# A nanobody against a stress-response A/B barrel protein

Our target was a stress-response A/B barrel domain-containing protein from Actinomycetes, possibly just one domain of it.

Target sequence: MIRNVVLGRIDPDATEEVRFGLDTGLLGLAGMRPAGLVGPMRIGFDAGLREGGWSFAITNDWVDAAAYQAYDVDPEHGEFRALVGRACLEVARVQFETPDLPPDDHDPALPTDPEPLGL

The binder was a nanobody of 119 residues, with both chains numbered sequentially rather than by an antibody scheme.

Starting sequence: QVQLVESGGGLVQPGGSLRLSCAASGSIAYMLEVGWYRQAPGEQRESVASMGFSGRIQYADSVKGRFTISRDNAKNTVALQMNSLKPEDTAVYYCHALRLFGRTKTDYWGQGTQVTVSS

Co-folded model of the target and the binder:
Amino acid sequence: MIRNVVLGRIDPDATEEVRFGLDTGLLGLAGMRPAGLVGPMRIGFDAGLREGGWSFAITNDWVDAAAYQAYDVDPEHGEFRALVGRACLEVARVQFETPDLPPDDHDPALPTDPEPLGL
Amino acid sequence: QVQLVESGGGLVQPGGSLRLSCAASGSIAYMLEVGWYRQAPGEQRESVASMGFSGRIQYADSVKGRFTISRDNAKNTVALQMNSLKPEDTAVYYCHALRLFGRTKTDYWGQGTQVTVSS
């Protein structure tokens, strides 16, 4: 299984338009359900527990590298990624192998809302 | 469906304070935006304060430094603390939420609460 981790540092000087794009992009990513995704798309904002942290993190898990690679080049993903990237001074990425397949840890009832994103 | 219900309006003297609260019947955690609008008689409805998914906050110029928006995702509430009230703040105040579903935006509105600042 492949775990993808993306960290972003929000540009404090980003315009209101760019910040609106950040919110749109993050919610767009959170709503995606690509083939080979294991569990939910996760987005979290820094909780302020330590100084010098990043502004937010995105995590998602994939059955294999091929599933991640298909997601990486997906045009819908690319559109949302561009919106997020415009809002950031810096973005860091890692994709690593995990020996676990955690079905109970990654099975929220995501598709139960009649509208995508059930938000 | 999300239903929004405002409370906390009323009559107050100039220089006074009020706290508006908006109770949502569903989750507001993943709304693209939540906030407050107001409409005085014969006027167009105008944005007063808003908060985005990533915590971006905007205020109308006329209320900056006097009004504070806050959100409690666990309680599904949005609040507007209004200090140093002026007669010009007299209006019906509406709670608003904006949901993003794919590329479609859906607005939710409360029925409004009257704020009257007597001269």

Let's look at the site. It centred on a target helix offering charged Glu16, Arg19 and Asp23 alongside Phe20, Thr24, Leu26 and Leu27. The target's Phe45, on a strand, and Glu79, on another helix, completed it.

Every structure and binding effect here came from computation, not experiment. At each step, a script mutated the best binder so far, which we'll call the incumbent.

## Step 1: F53W and F101L

Our model suggested that F53W with F101L hindered recognition of the target. In CDR2, the binder's Phe53 had rested against the target's Asp23, Leu26, Leu27 and Phe45. Tryptophan kept these neighbours and reached the target's Ile43, but the backbone hydrogen bond to Asp23 disappeared, perhaps displaced by the larger ring. Binder position 101, in CDR3, had no lasting contact either way. The incumbent stayed.

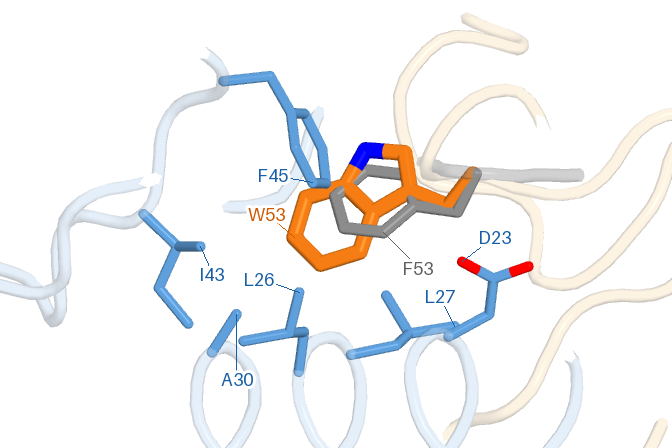
F53W near the target's Asp23, Leu26, Leu27, Ile43 and Phe45, with the old side chain gray, the new one orange and target residues blue. Here and below, any dashes link polar atoms that lie close in one sampled model; the text goes by what most predictions agree on, which may be fewer bonds.

## Step 2: L100S and F101Y

The L100S and F101Y variant was predicted to roughly keep the incumbent's affinity. In CDR3, Leu100 had leaned on the target's Thr24, whereas the small serine only grazed the target's Leu27. Meanwhile, the binder's Tyr101 found the target's Gly31. Loss and gain may have cancelled, and neither mutation was kept.

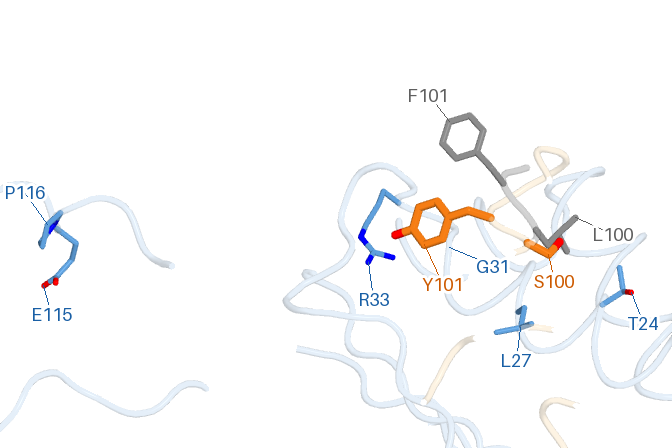
L100S and F101Y with the target's Thr24, Leu27 and Gly31.

## Step 3: L32D and R56Y

Here was the takeaway for L32D with R56Y: predicted binding deteriorated. Leu32, in CDR1, had covered the target's Phe20, Asp23 and Leu27. Aspartate retained only Leu27, and a negative charge probably suited this greasy, acid-bearing patch poorly. In CDR2, Tyr56 lay against the target's Glu16 and Arg19 but could not reproduce arginine's salt bridges to Glu16 and Asp23. The binder shifted, shedding CDR3 contacts, and we kept the incumbent.

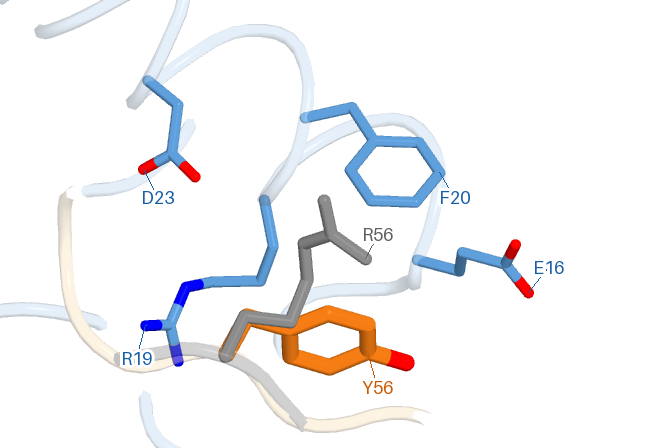
R56Y with the target's Glu16, Arg19, Phe20 and Asp23.

## Step 4: Y30V and L100W

For this binder, Y30V with L100W was about neutral for computed binding. Trp100 extended beyond the target's Thr24 to Leu27, Gly28 and Phe80. But in CDR1, Val30 hardly reached the Leu27 that tyrosine had covered, and the binder's Lys105 left the target's Phe20. Those losses may have offset the broader ring, and the incumbent stood.

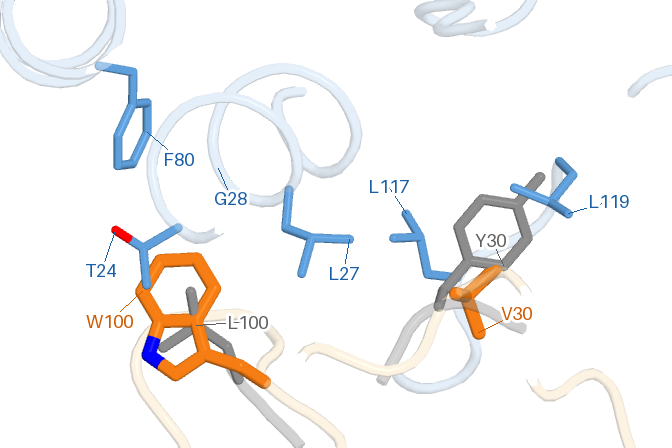
Y30V and L100W with the target's Thr24, Leu27, Gly28 and Phe80.

## Step 5: R99I

With R99I, binding to the target was likely to be better. Arg99, in CDR3, had only brushed the target's Gly118, and isoleucine made no persistent contact, so direct interactions don't explain the gain. Elsewhere, the binder's Leu98 met the target's Phe20 and its Leu32 met Thr24, though its Gln58 lost a hydrogen bond to Glu16. Perhaps the loop settled more favourably. This became the incumbent.

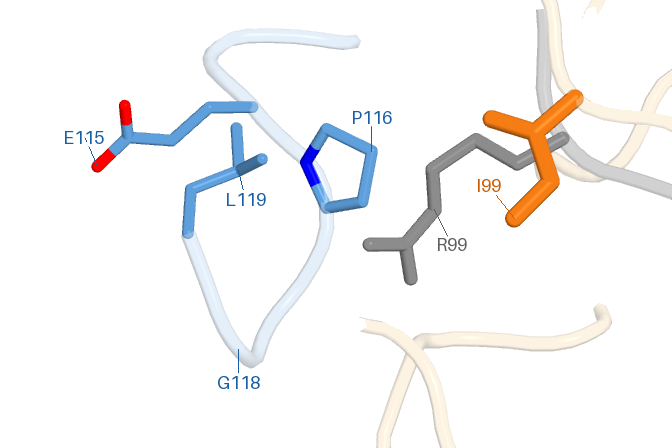
R99I with the target's Glu115, Pro116, Gly118 and Leu119.

## Step 6: S54M and R56E

Our model suggested that S54M with R56E severely hindered recognition. Ser54, in CDR2, had hydrogen-bonded to the target's Arg19 and Asp23, engaging Asp23 through the backbone as well. Methionine still touched the target's Asp23 and Phe45 but lost all those bonds. The binder's Glu56 replaced salt bridges with a like charge near Asp23. Either mutation could have hurt, and both were dropped.

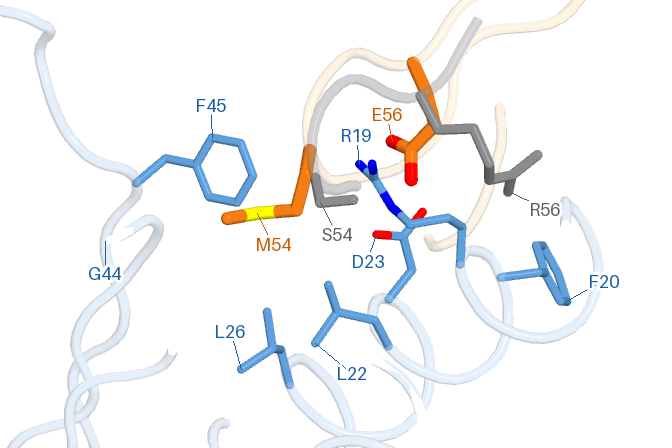
S54M and R56E with the target's Arg19, Phe20, Asp23 and Phe45.

## Step 7: F53H, S54Y and R103N

The F53H, S54Y and R103N variant was expected to lose much affinity. His53 kept only the target's Leu27, while Tyr54 took over the patch that Phe53 had filled. Neither hydrogen-bonded to the target's Asp23. In CDR3, Asn103 exchanged salt bridges to the target's Glu76 and Glu79 for a hydrogen bond to Glu79 and a contact with Phe80. The new packing apparently couldn't replace the lost polar interactions, so the incumbent remained.

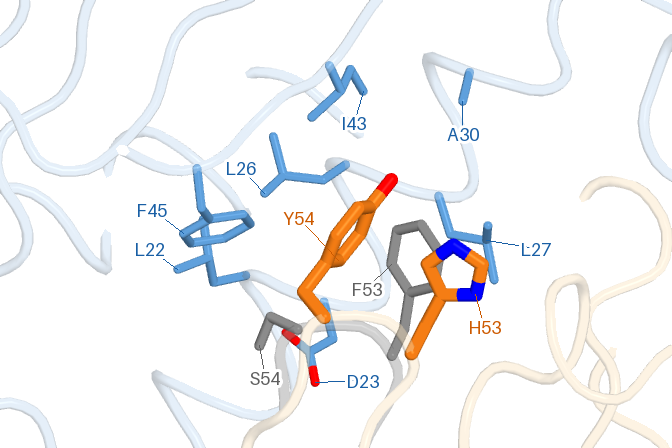
F53H and S54Y with the target's Asp23, Leu26, Leu27, Ile43 and Phe45.

## Step 8: S54L and L100A

The takeaway for S54L with L100A was that predicted binding deteriorated sharply. The model couldn't place this binder reliably, leaving no new contacts to read. Leucine lacks the hydroxyl that serine had offered the target's Arg19 and Asp23, and alanine offers Thr24 and Leu27 little surface. Since a small residue at binder position 100 was tolerated in step 2, S54L was the likelier cause. Neither was retained.

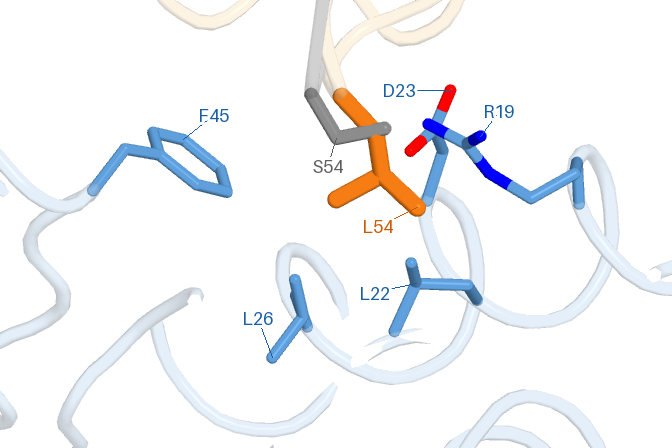
S54L, laid onto the earlier design's pose, with the target's Arg19, Asp23 and Phe45.

## Step 9: T104K

For this binder, T104K was essentially neutral in the predictions. Neither threonine nor lysine at this CDR3 position held on to the target, so the added charge presumably had no partner. We kept threonine.

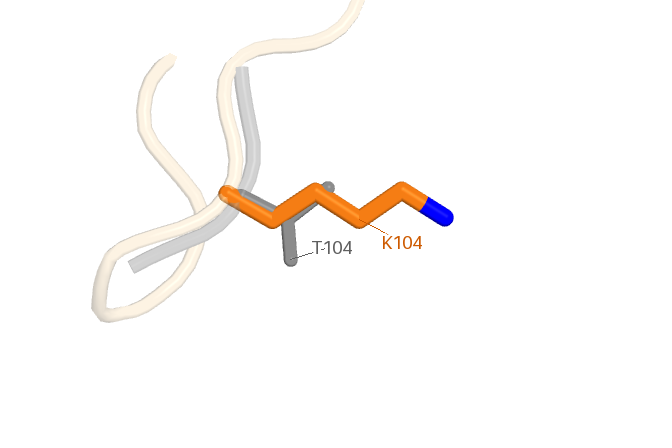
T104K, with the old binder laid onto the new pose and no target residue close enough to draw.

## Step 10: R56Y and L100F

With R56Y and L100F, binding was likely to be better. Tyr56 again gave up arginine's salt bridges while lying against the target's Glu16 and Arg19. Phe100 kept leucine's contacts with the target's Thr24 and Leu27 and added Gly28 and Phe80. That wider packing may have helped, although tryptophan had reached the same residues in step 4 without a net gain. We can't divide the credit, but the result pointed toward L32D as the trouble in step 3. Both mutations entered the incumbent.

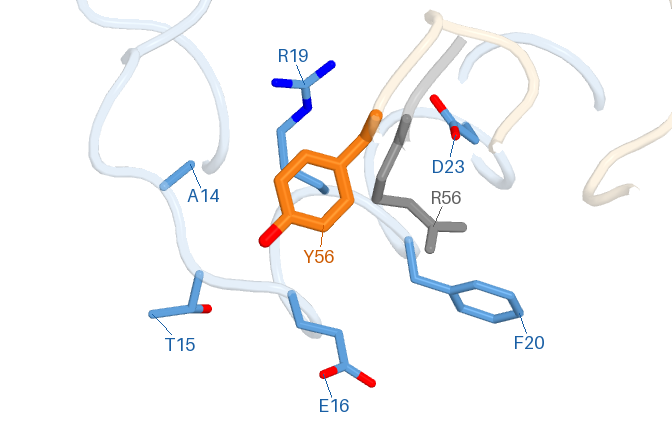
R56Y with the target's Glu16, Arg19, Phe20 and Asp23.

## Step 11: L32Y, S54E and F101L

Our model suggested that L32Y, S54E and F101L together greatly hindered recognition. No trustworthy binding arrangement emerged. Tyrosine may have been too bulky where Leu32 had fitted against the target helix, and Glu54 would have faced the target's like-charged Asp23. The binder's Phe101 had also been touching the target's Thr112 and Asp113. With the blame unresolved, the incumbent carried on.

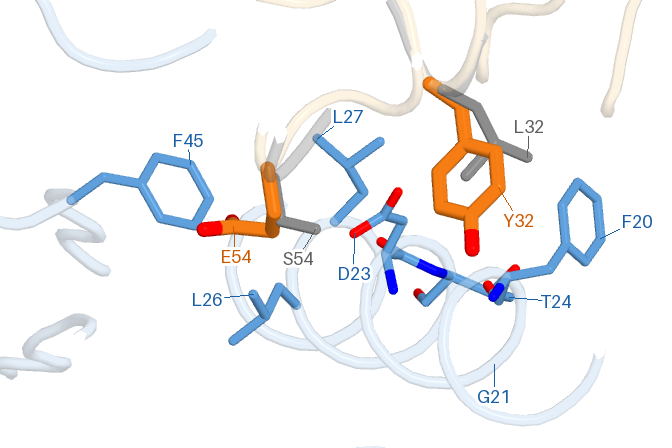
L32Y and S54E, laid onto the earlier design's pose, with the target's Phe20, Asp23, Thr24, Leu27 and Phe45.

## Step 12: S54N

The S54N variant was predicted to lose a great deal of affinity. Notice how modest the chemical change was. Asparagine preserved hydrogen bonding to the target's Asp23 and contact with Phe45, but lost the bond to Arg19, while the binder's Tyr56 came away from Glu16. Polarity alone was apparently insufficient, and serine's small size and exact reach probably mattered. Serine stayed.

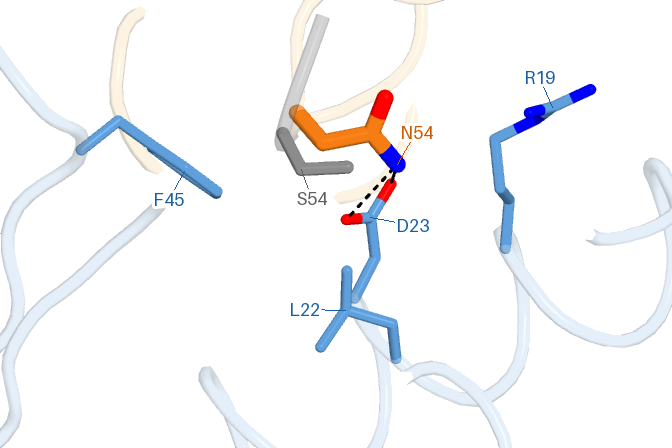
S54N with the target's Arg19, Leu22, Asp23 and Phe45.

## Step 13: G26D and L32G

Here was the takeaway for G26D with L32G: computed binding fell steeply. In CDR1, Asp26 gained a hydrogen bond to the target's Thr112, where glycine had made no lasting contact. But Gly32 merely skimmed the surface that leucine had covered across the target's Phe20, Asp23, Thr24 and Leu27. The binder moved, and its Phe100 left the target's Gly28 and Phe80 for Phe20. Leucine had probably been steadying the whole arrangement, and both mutations were discarded.

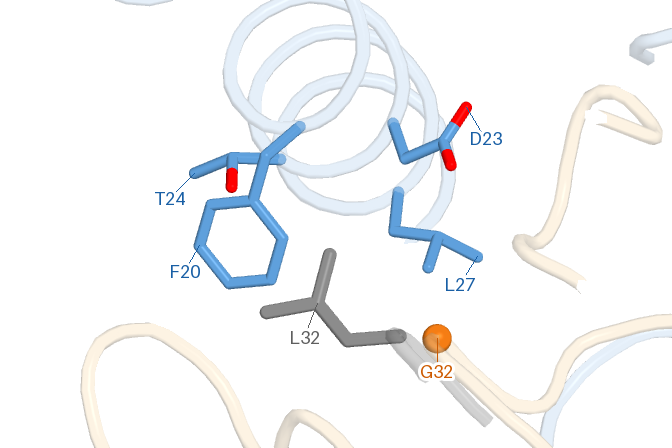
L32G with the target's Phe20, Asp23, Thr24 and Leu27.

## Step 14: T104K

For the updated binder, T104K again left predicted binding about unchanged. Neither side chain engaged the target consistently, which fitted a position outside the interface. The incumbent stayed.

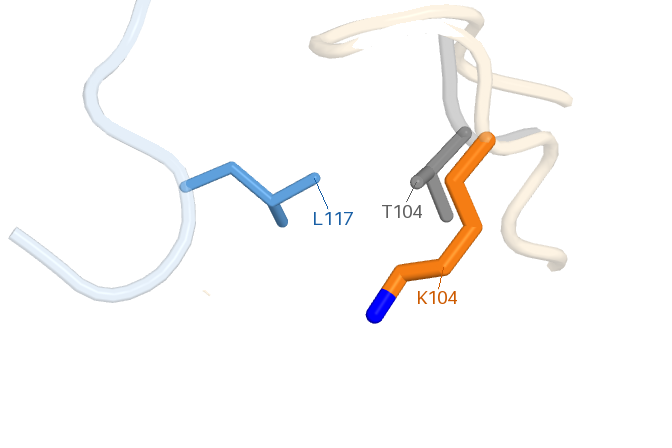
T104K with the target's Leu117.

## Step 15: Y30S, Q58V and K105F

With Y30S, Q58V and K105F, binding was likely to be better. Ser30 gave up tyrosine's contact with the target's Leu110 and only grazed Leu27 and Leu117. In CDR2, Val58 stayed against the target's Glu16 without glutamine's hydrogen bond. In CDR3, Phe105 kept lysine's contact with the target's Phe20 and added Thr24. An aromatic ring plausibly suited that surface better than a charged chain, though no variant isolated it. All three were carried forward.

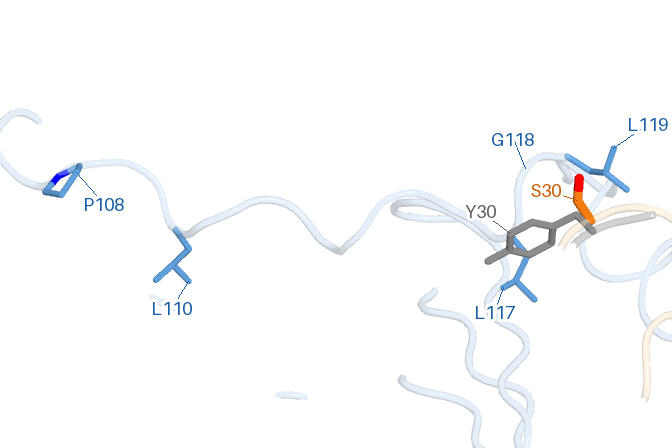
Y30S with the target's Pro108, Leu110 and Leu117.

## Step 16: E33V, F53M and S54N

Our model suggested that E33V, F53M and S54N together strongly hindered recognition. It found no dependable placement for the binder. Glu33, in CDR1, had only brushed the target's Phe20, whereas Phe53 and Ser54 had gripped the surface around the target's Asp23 and Phe45. S54N had been very costly alone and could have accounted for this result. The incumbent was retained.

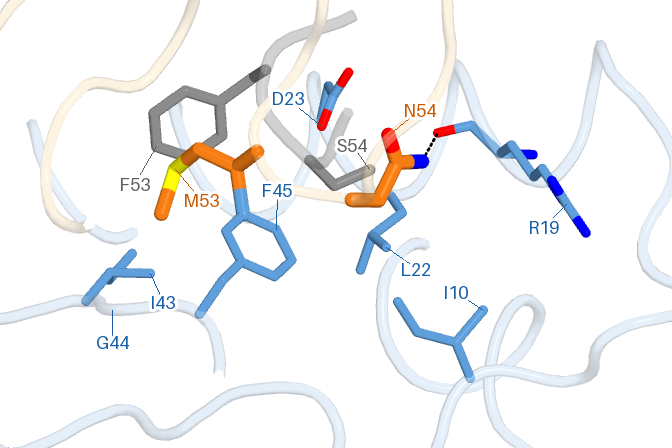
F53M and S54N with the target's Arg19, Asp23, Ile43 and Phe45.

## What this target wants

The best design came from step 15 and carried Y30S, R56Y, Q58V, R99I, L100F and K105F. It was predicted to bind far better than the starting nanobody, with a confidently modelled interface.

Final sequence: QVQLVESGGGLVQPGGSLRLSCAASGSIASMLEVGWYRQAPGEQRESVASMGFSGYIVYADSVKGRFTISRDNAKNTVALQMNSLKPEDTAVYYCHALIFFGRTFTDYWGQGTQVTVSS

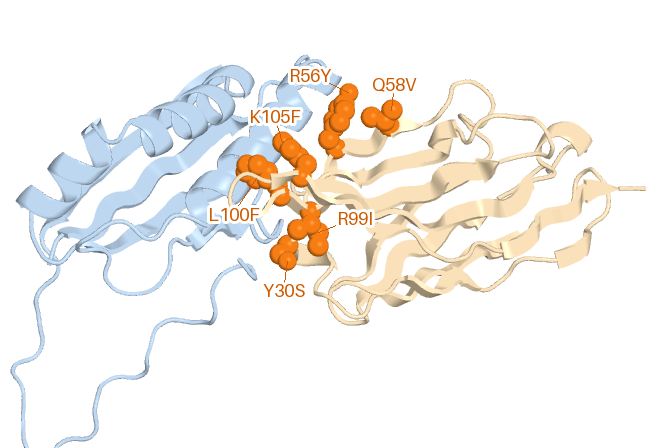
The final complex, with the target pale blue, the binder pale orange and side chains that differ from the start as orange spheres.

So what did the predictions favour? At the centre, they favoured the binder's Ser54, hydrogen-bonding to the target's Arg19 and Asp23. Beside it belonged Phe53, covering the target's Leu26, Leu27 and Phe45 while bonding to Asp23 through the backbone, and Leu32, a medium-sized hydrophobic residue against the helix.

Around that core, the predictions favoured largely nonpolar coverage: the binder's Phe100 reaching the target's Gly28 and Phe80, Leu98 and Phe105 against the target's Phe20, and Tyr56 and Val58 beside the target's Glu16. The binder's Arg103 supplied positive charge for the target's Glu76 and Glu79. Ile99 seemed to help indirectly, while binder positions 30 and 104 looked tolerant.

The predictions argued most clearly against replacing Ser54, even with asparagine. From combined mutations, they also cautioned against changing Phe53 or Leu32, and against placing acidic side chains near the target's Asp23.